# Mutating a nanobody against ribosomal protein L7/L12

The target was the 50S ribosomal protein L7/L12 from Candidatus Andersenbacteria.

Target sequence, possibly a single domain: MAIDSRTFALIKQRLDEAERNIQFVRQTLDDNKEGESGGIELPETAAALEGERVVEGVFSGQNMIGNDGEEYPVPPNYASKSKLVEGDVLKLTIGTDGSFLYKQISPVERRRVVGTLVVDEDGAFGVKTPEKTFKLLLASVTFYRAQEGDEMTILLPVNGDAQWGAVENVIHH

Starting nanobody, numbered sequentially along the chain: QVQLQESGGGLVQAGGSLRLSCAASGSISSSTVMGWYRQAPGKQREFVAISKGDYEMYAGSVKGRFTISRDNAKNTVYLQMNSLEPEDTAVYYCNVRRRNDEYWGQGTQVTVSA

This is the structural model for those sequences.
Amino acid sequence: MAIDSRTFALIKQRLDEAERNIQFVRQTLDDNKEGESGGIELPETAAALEGERVVEGVFSGQNMIGNDGEEYPVPPNYASKSKLVEGDVLKLTIGTDGSFLYKQISPVERRRVVGTLVVDEDGAFGVKTPEKTFKLLLASVTFYRAQEGDEMTILLPVNGDAQWGAVENVIHH
Amino acid sequence: QVQLQESGGGLVQAGGSLRLSCAASGSISSSTVMGWYRQAPGKQREFVAISKGDYEMYAGSVKGRFTISRDNAKNTVYLQMNSLEPEDTAVYYCNVRRRNDEYWGQGTQVTVSA
């Protein structure tokens, strides 16, 4: 069905307003210490969404892979402070205001490995261990105020082939 | 969306100094990680320095010679490069990271002659 020109113009206007609001929210979230509670706060005037929606998923090292097949961003500060490990089961609650709230509901069994903070040629941070070099969230490096060459204890899943390590502790030189 | 504009590159003799600037078009918070990377001809891009709030980390090859700093009023990050050596010759890139977003500048050439 064709949309008349007035309705089309109104839709475009509403899209422009929504885009502005999204940019405002993103900037506000980036300027605050989001993720301390695992949530993202939105302005009170955010557009209403139909009721609360709950998605469960698995932490993949940076994001949650939802049981709906969708990928959801996990706040890096939350992931770092909570020491999330690949395979951890998370619950995402999407509020009527569009906010995202994460909670860890089923952690995988962890093993500890010690390694050295390194920076690869592409500028990515990792922990070099005898097994391999595991990727790190940048939020973990900055939270622990780590320096290249520092020793780190990382948490890994006991089973499986993880690519990411969760920083548990840093030994500064 | 953040746009980055580097400046301050150029030609300098060994032992000299340069100050690079990177102006961000959007609001940059103390929780934003800003950094400098470089790529010499025929080599992979490498880490130089990062800053978050008052936290700083430097590559071993530049530690003690380079200083990263920020001017919050101007949304600008700087790289003060002292005691430059020919091995510092590279294109220097500004990088900004927050959450899952990463932004790069177009780079500024630094050339250090013997």

All structures and effects on binding here were computed, and none was tested by experiment.

## CDR2 and the target's Arg145

Step 1 computed p.Asp54Ser + p.Met57Arg against the starting design, the first incumbent; the predicted outcome was strongly negative for binding. In CDR2, Asp54 had formed a salt bridge with target Arg145, while Met57 lay against target Phe125, Gln147 and Glu148. The variant had no reliable pose, so its contacts were unknown. Serine lacks the bridging charge and arginine puts a charge beside an aromatic ring, so either could have hurt.

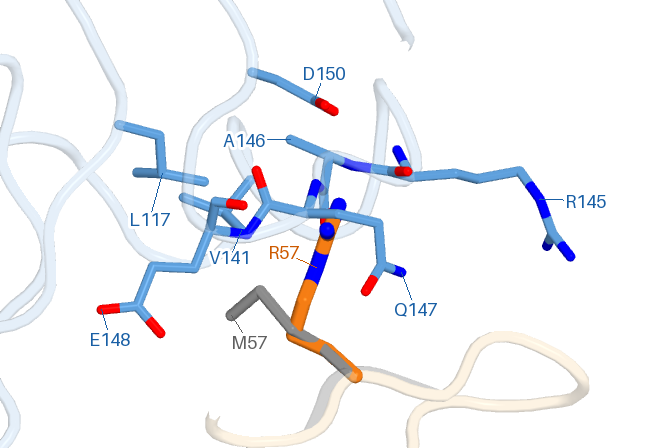
Position 57 for p.Met57Arg, overlaid on the earlier pose near target Gln147 and Glu148, with the old side chain gray, the new one orange and target residues blue. Each close-up shows one of several predicted models, with close polar atoms joined by dashes; the discussion ignores those that don't recur across predictions.

Step 2 placed p.Ser27Gly + p.Asp54Glu + p.Tyr55Ile + p.Arg98Ala on the binder: predicted binding fell far below the incumbent's. Ser27 in CDR1 and Arg98 in CDR3 had no stable contacts. Tyr55 had rested on target Thr142 and Arg145 and hydrogen-bonded to the Ala146 backbone. Isoleucine removed that ring and hydroxyl, and glutamate lengthened the salt-bridging side chain. Both were plausible causes, but no dependable complex emerged.

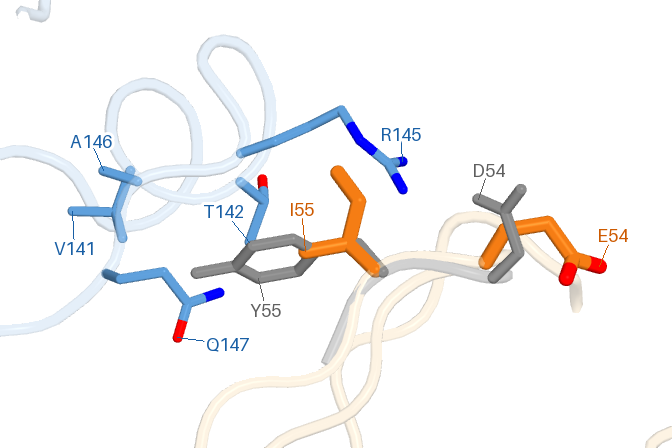
The p.Tyr55Ile and p.Asp54Glu mutations, overlaid on the earlier pose near target Thr142, Arg145 and Ala146.

I'd call step 3, p.Asp54Met + p.Arg99Gly, a heavy loser for predicted binding. Methionine could not replace the ionic pairing with target Arg145. Arg99 had only grazed target Pro76, although glycine could also have loosened CDR3. The placement became uncertain, and the two effects could not be separated.

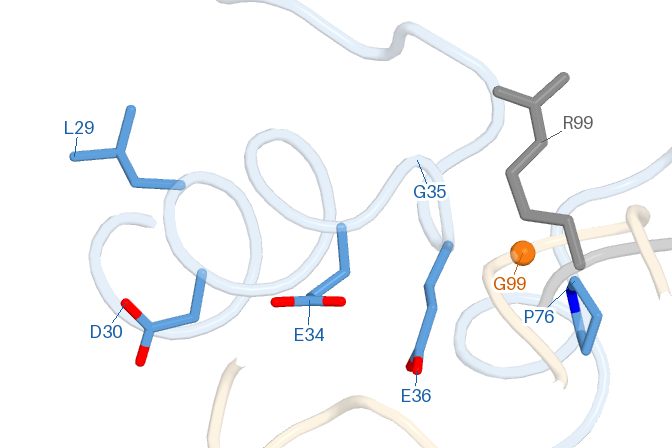
The p.Arg99Gly mutation near target Asp30, Glu34 and Pro76.

## CDR1 and the rim of the interface

Step 4 compared p.Ser31Thr + p.Arg99Met with the incumbent; the computed outcome was sharply negative. Binder Ser31 had brushed target Asp31 and Asn32, and Arg99 had been similarly peripheral. Such light contacts did not explain the loss of a trustworthy pose. Removing a positive charge near acidic target residues was one possibility.

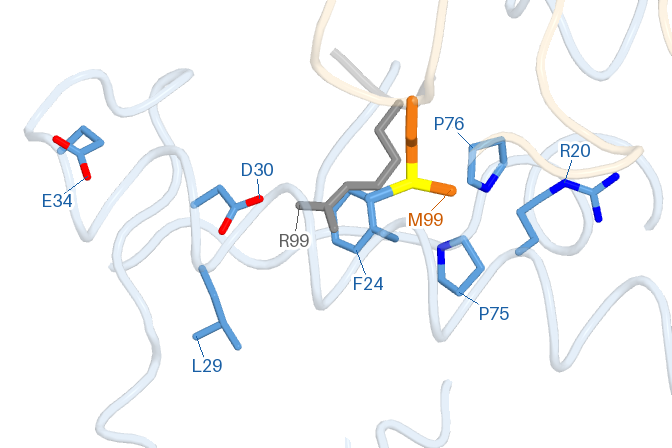
The p.Arg99Met mutation near target Leu29, Asp30, Glu34 and Pro76.

Step 5 put p.Ser27Tyr on the binder: predicted binding went down. Ser27 had no lasting target contact, yet the tyrosine variant could not be placed with confidence. The contacts offered no explanation, though a large ring might have disturbed the shape of CDR1.

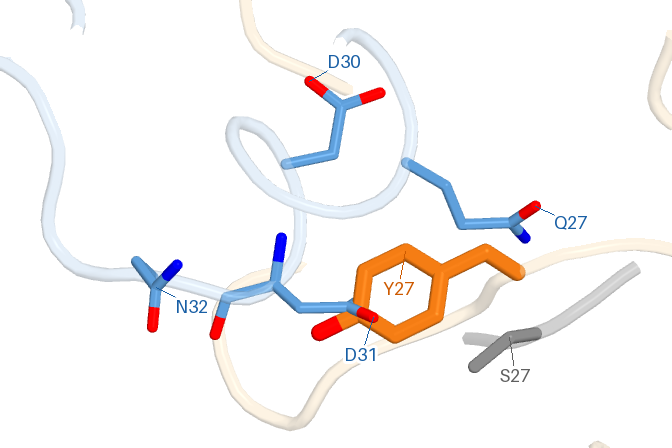
The p.Ser27Tyr mutation, overlaid on the earlier pose near target Gln27, Asp30, Asp31 and Asn32.

## CDR2 around Thr142, and the flanking CDR1

I'd call step 6, p.Lys52Tyr + p.Met57Leu, a loser by a wide predicted margin. Lys52 had leaned on target Thr142 and hydrogen-bonded to it. Tyrosine brought a rigid ring there, while branched leucine may have fitted against target Phe125 less well than flexible methionine. No credible pose showed which mattered.

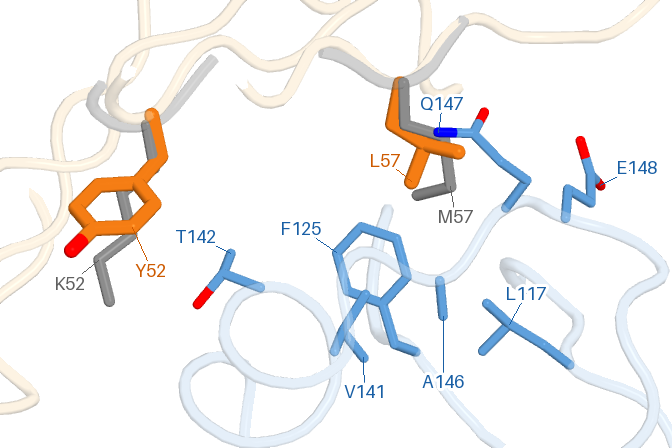
The p.Met57Leu and p.Lys52Tyr mutations, overlaid on the earlier pose near target Phe125, Thr142 and Gln147.

Step 7 computed p.Gly26Tyr against the incumbent; the outcome was about flat for predicted binding, and the mutation was not kept. Neither residue held a contact with the target, so the added ring apparently had nothing to bind.

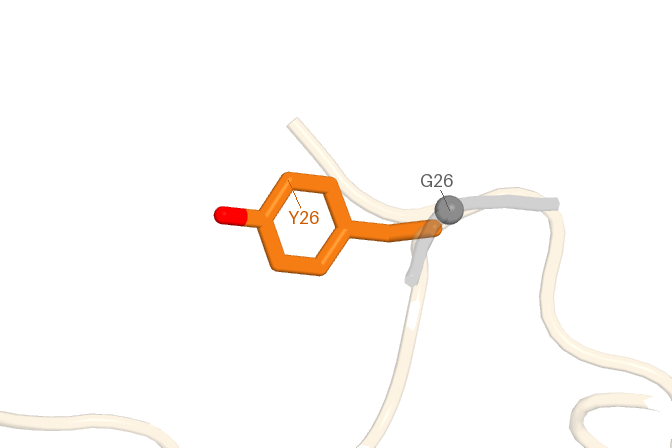
The p.Gly26Tyr mutation, with the old binder overlaid on the new pose and no target residue close enough to draw.

Step 8 tried p.Lys52Arg alone on the binder: predicted binding dropped steeply, and the pose was no longer well defined. Keeping the positive charge was therefore not enough. Arginine's broad guanidinium group may have fitted poorly where lysine had met target Thr142.

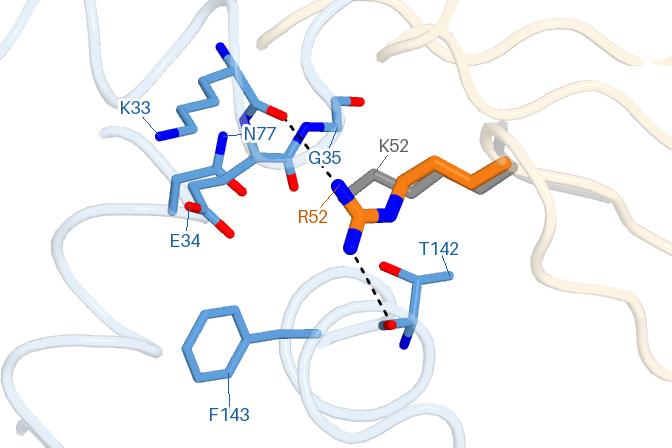
The p.Lys52Arg mutation near target Glu34, Asn77 and Thr142.

I'd call step 9, p.Gly26Leu + p.Glu56Asp, roughly neutral for predicted binding, so the incumbent stayed. Position 26 again made no stable contact. Asp56 kept the hydrogen bond that Glu56 had made to target Gln147. That bond came from the binder's backbone, which probably explained why a shorter side chain was tolerated.

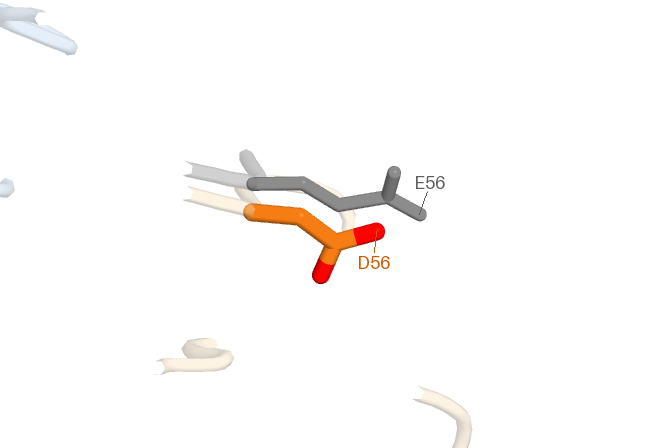
The p.Glu56Asp mutation, with no target residue close enough to draw.

Step 10 set p.Tyr55Asp + p.Ala59Phe against the incumbent; the computed outcome was strongly negative, with no convincing complex. Aspartate might have seemed a match for target Arg145, but it gave up the ring that had covered Arg145 and Thr142. Meanwhile, phenylalanine added bulk where Ala59 had just reached target Glu148. Either lost packing or crowding could have been responsible.

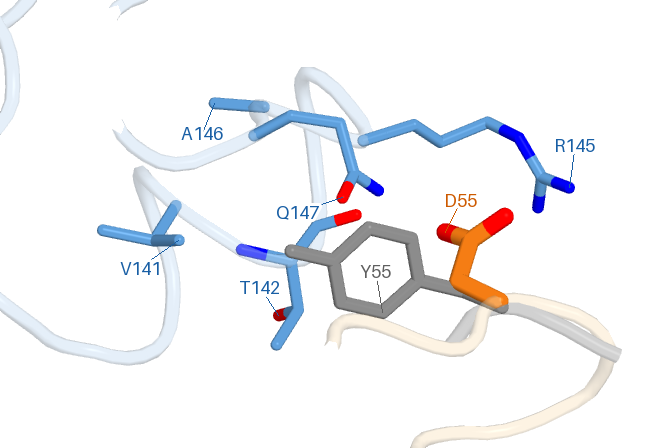
The p.Tyr55Asp mutation, overlaid on the earlier pose near target Thr142, Arg145 and Ala146.

Step 11 combined p.Ser27Glu + p.Lys52Arg on the binder: predicted binding was far down, and the placement was unreliable. Arginine at the Thr142 contact had already produced this result alone. An acid at the noncontacting position 27 did not rescue it.

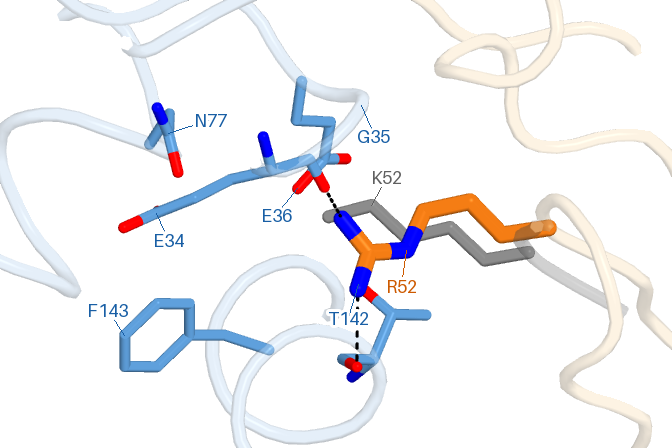
The p.Lys52Arg mutation near target Glu34, Glu36 and Thr142.

I'd call step 12, p.Lys52Thr, a large predicted loser. Threonine retained hydrogen-bonding ability but lacked lysine's reach and charge, and the model found no secure pose. With the rest of the binder unchanged, a small polar residue apparently could not stand in for lysine against target Thr142.

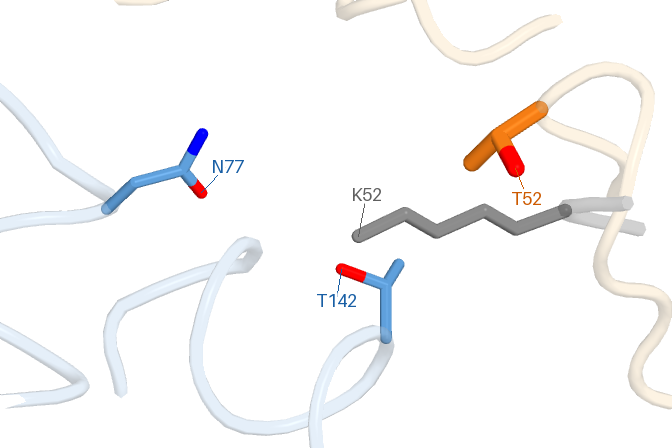
The p.Lys52Thr mutation near target Asn77 and Thr142.

## CDR2 and CDR3 around Phe125 and Leu138

Step 13 computed p.Ile50Pro + p.Arg97Ile against the incumbent; the predicted outcome was severely negative. Ile50 had made a hydrophobic contact with target Phe125, and Arg97 had lain against target Leu138. Proline could have distorted the strand entering CDR2, while isoleucine shortened CDR3's reach. Without a believable pose, neither could be singled out.

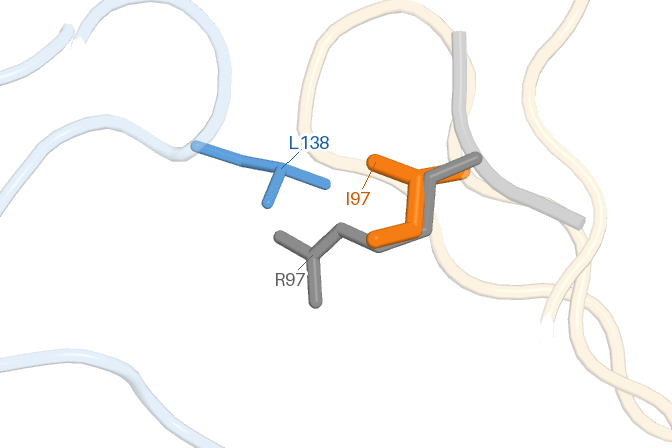
The p.Arg97Ile mutation, overlaid on the earlier pose beside target Leu138.

Step 14 introduced p.Gly53Glu + p.Arg98Gln on the binder: predicted binding went up, and this variant became the incumbent. Neither position held a stable target contact before or after, so direct contacts did not explain the gain. Replacing glycine might have stiffened CDR2, or the lower net charge might have helped, but neither mutation was tested alone.

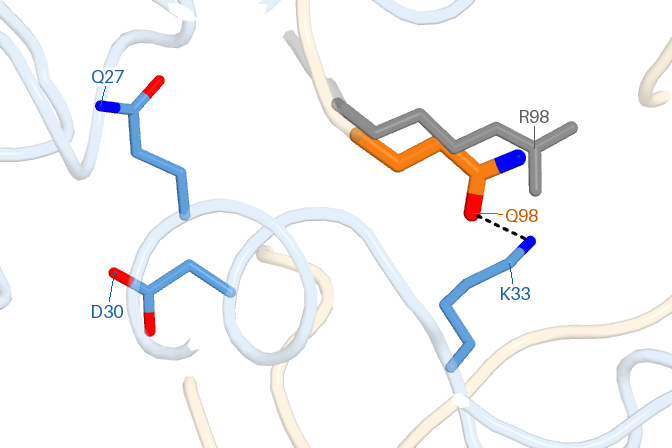
The p.Arg98Gln mutation near target Gln27, Asp30 and Lys33.

I'd call step 15, p.Tyr55Leu + p.Met57Ile + p.Arg97Ile + p.Asn100Tyr, a major predicted loser against the new incumbent. There, Tyr55 had covered target Thr142, Arg145 and Ala146, Met57 had met Phe125 and Gln147, and Arg97 had touched Leu138. Binder Asn100 had sat against target Pro73 and Pro76 and hydrogen-bonded to the Val74 backbone. Reshaping all four contacts left no dependable pose, even though the replacements were largely hydrophobic.

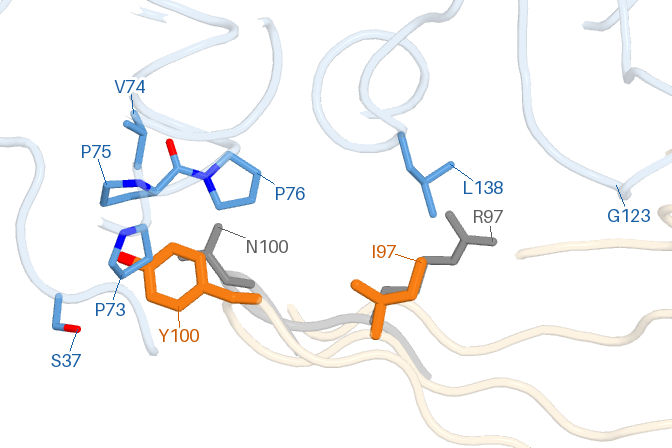
The p.Asn100Tyr and p.Arg97Ile mutations near target Pro73, Val74, Pro76 and Leu138.

## CDR2 along Gln147, and the framework face

Step 16 compared p.Glu56Thr with the incumbent; the computed outcome was positive for binding, and the variant took over, carrying Glu53 and Gln98 with it. The binder's backbone hydrogen bond to target Gln147 persisted, so the contacts did not account for the improvement. Threonine favors extended backbone conformations and may have steadied this segment.

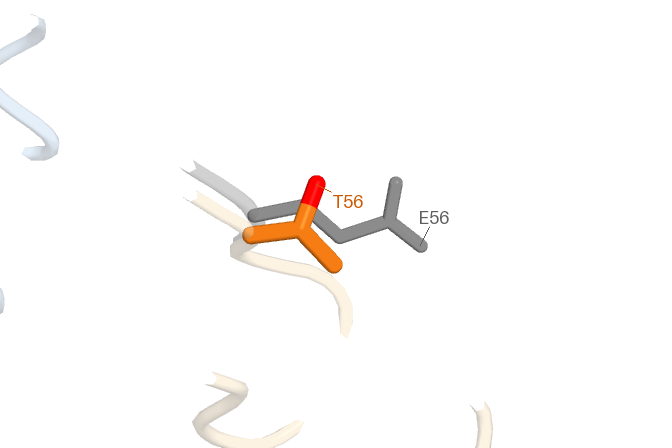
The p.Glu56Thr mutation, with no target residue close enough to draw.

Step 17 made p.Lys52Val + p.Tyr55Phe + p.Thr56Glu + p.Glu102Ser on the binder: predicted binding rose, giving a new incumbent. Lys52 had by then formed a salt bridge with target Glu34 and lain against Glu34 and Thr142, whereas valine only skimmed Leu138 and Thr142. Phe55 lost tyrosine's hydrogen bond to target Ala146, but its ring stayed on Thr142 and Arg145 and also reached Val141. Position 56 returned to glutamate with its backbone bond intact, and position 102 in CDR3 still had no stable contact.

The pose also shifted. Framework Arg45 gained a salt bridge with target Asp122 and a hydrogen bond to the Glu121 backbone, and framework Phe47 traded target Phe125 for Glu148. Binder Arg97 left target Leu138, and Asn100 left Pro73. This rearrangement may explain why valine was accommodated at 52 when similarly sized threonine had not been, but no single mutation could take the credit.

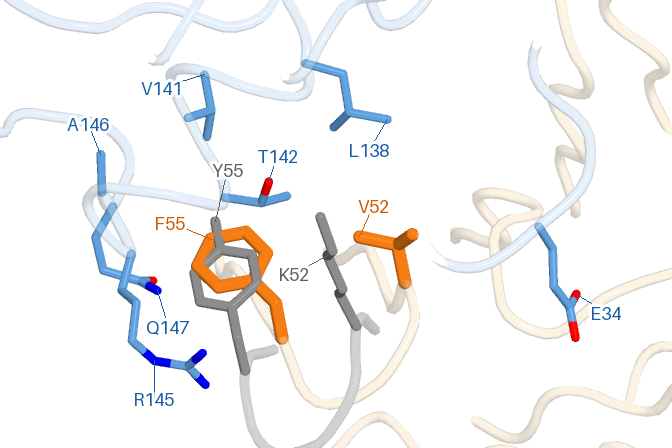
The p.Tyr55Phe and p.Lys52Val mutations near target Leu138, Val141, Thr142 and Arg145.

## What the target asked of a binder

The step 17 design was the best overall, with a confidently modeled interface and far better predicted binding than the start. It carried p.Lys52Val + p.Gly53Glu + p.Tyr55Phe + p.Arg98Gln + p.Glu102Ser.

Final sequence: QVQLQESGGGLVQAGGSLRLSCAASGSISSSTVMGWYRQAPGKQREFVAISVEDFEMYAGSVKGRFTISRDNAKNTVYLQMNSLEPEDTAVYYCNVRQRNDSYWGQGTQVTVSA

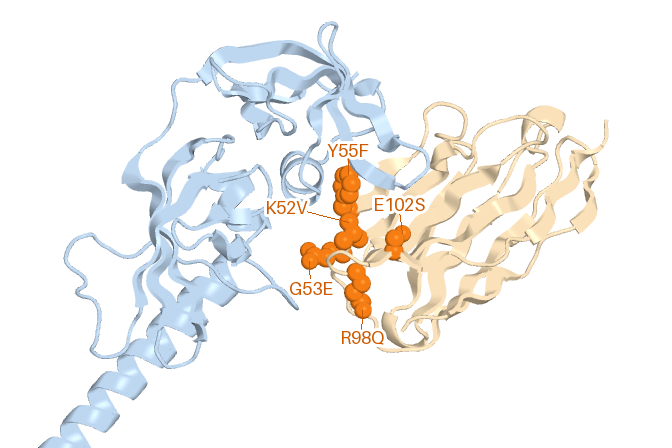
The whole final complex, with the target pale blue, the binder pale orange and side chains that differ from the start as orange spheres.

The predictions favored an interface centered on CDR2: aspartate at 54 paired with target Arg145, an aromatic ring at 55 over Val141, Thr142 and Arg145, and hydrophobic Ile50 and Met57 against Phe125. Binder positions 56 and 58 held target Gln147 through their backbones, and 56 accepted glutamate, aspartate or threonine.

The framework supplied a second patch, with Arg45 and Trp104 at target Asp122, Tyr37 on Gly123, and Phe47 on Val119 and Glu148. The backbone of binder Gly60 hydrogen-bonded to Glu148, and Arg97 in CDR3 reached the target's Gly123 backbone.

The predictions argued against replacing Ile50, Asp54, Met57 or Arg97, or losing the ring at 55, although those changes were only tested in combinations. They also disfavored tyrosine at 27 and lone swaps to arginine or threonine at 52, while bulk at 26 brought nothing. At 52, they favored lysine in the original pose, and valine only alongside the mutations that accompanied the shifted one.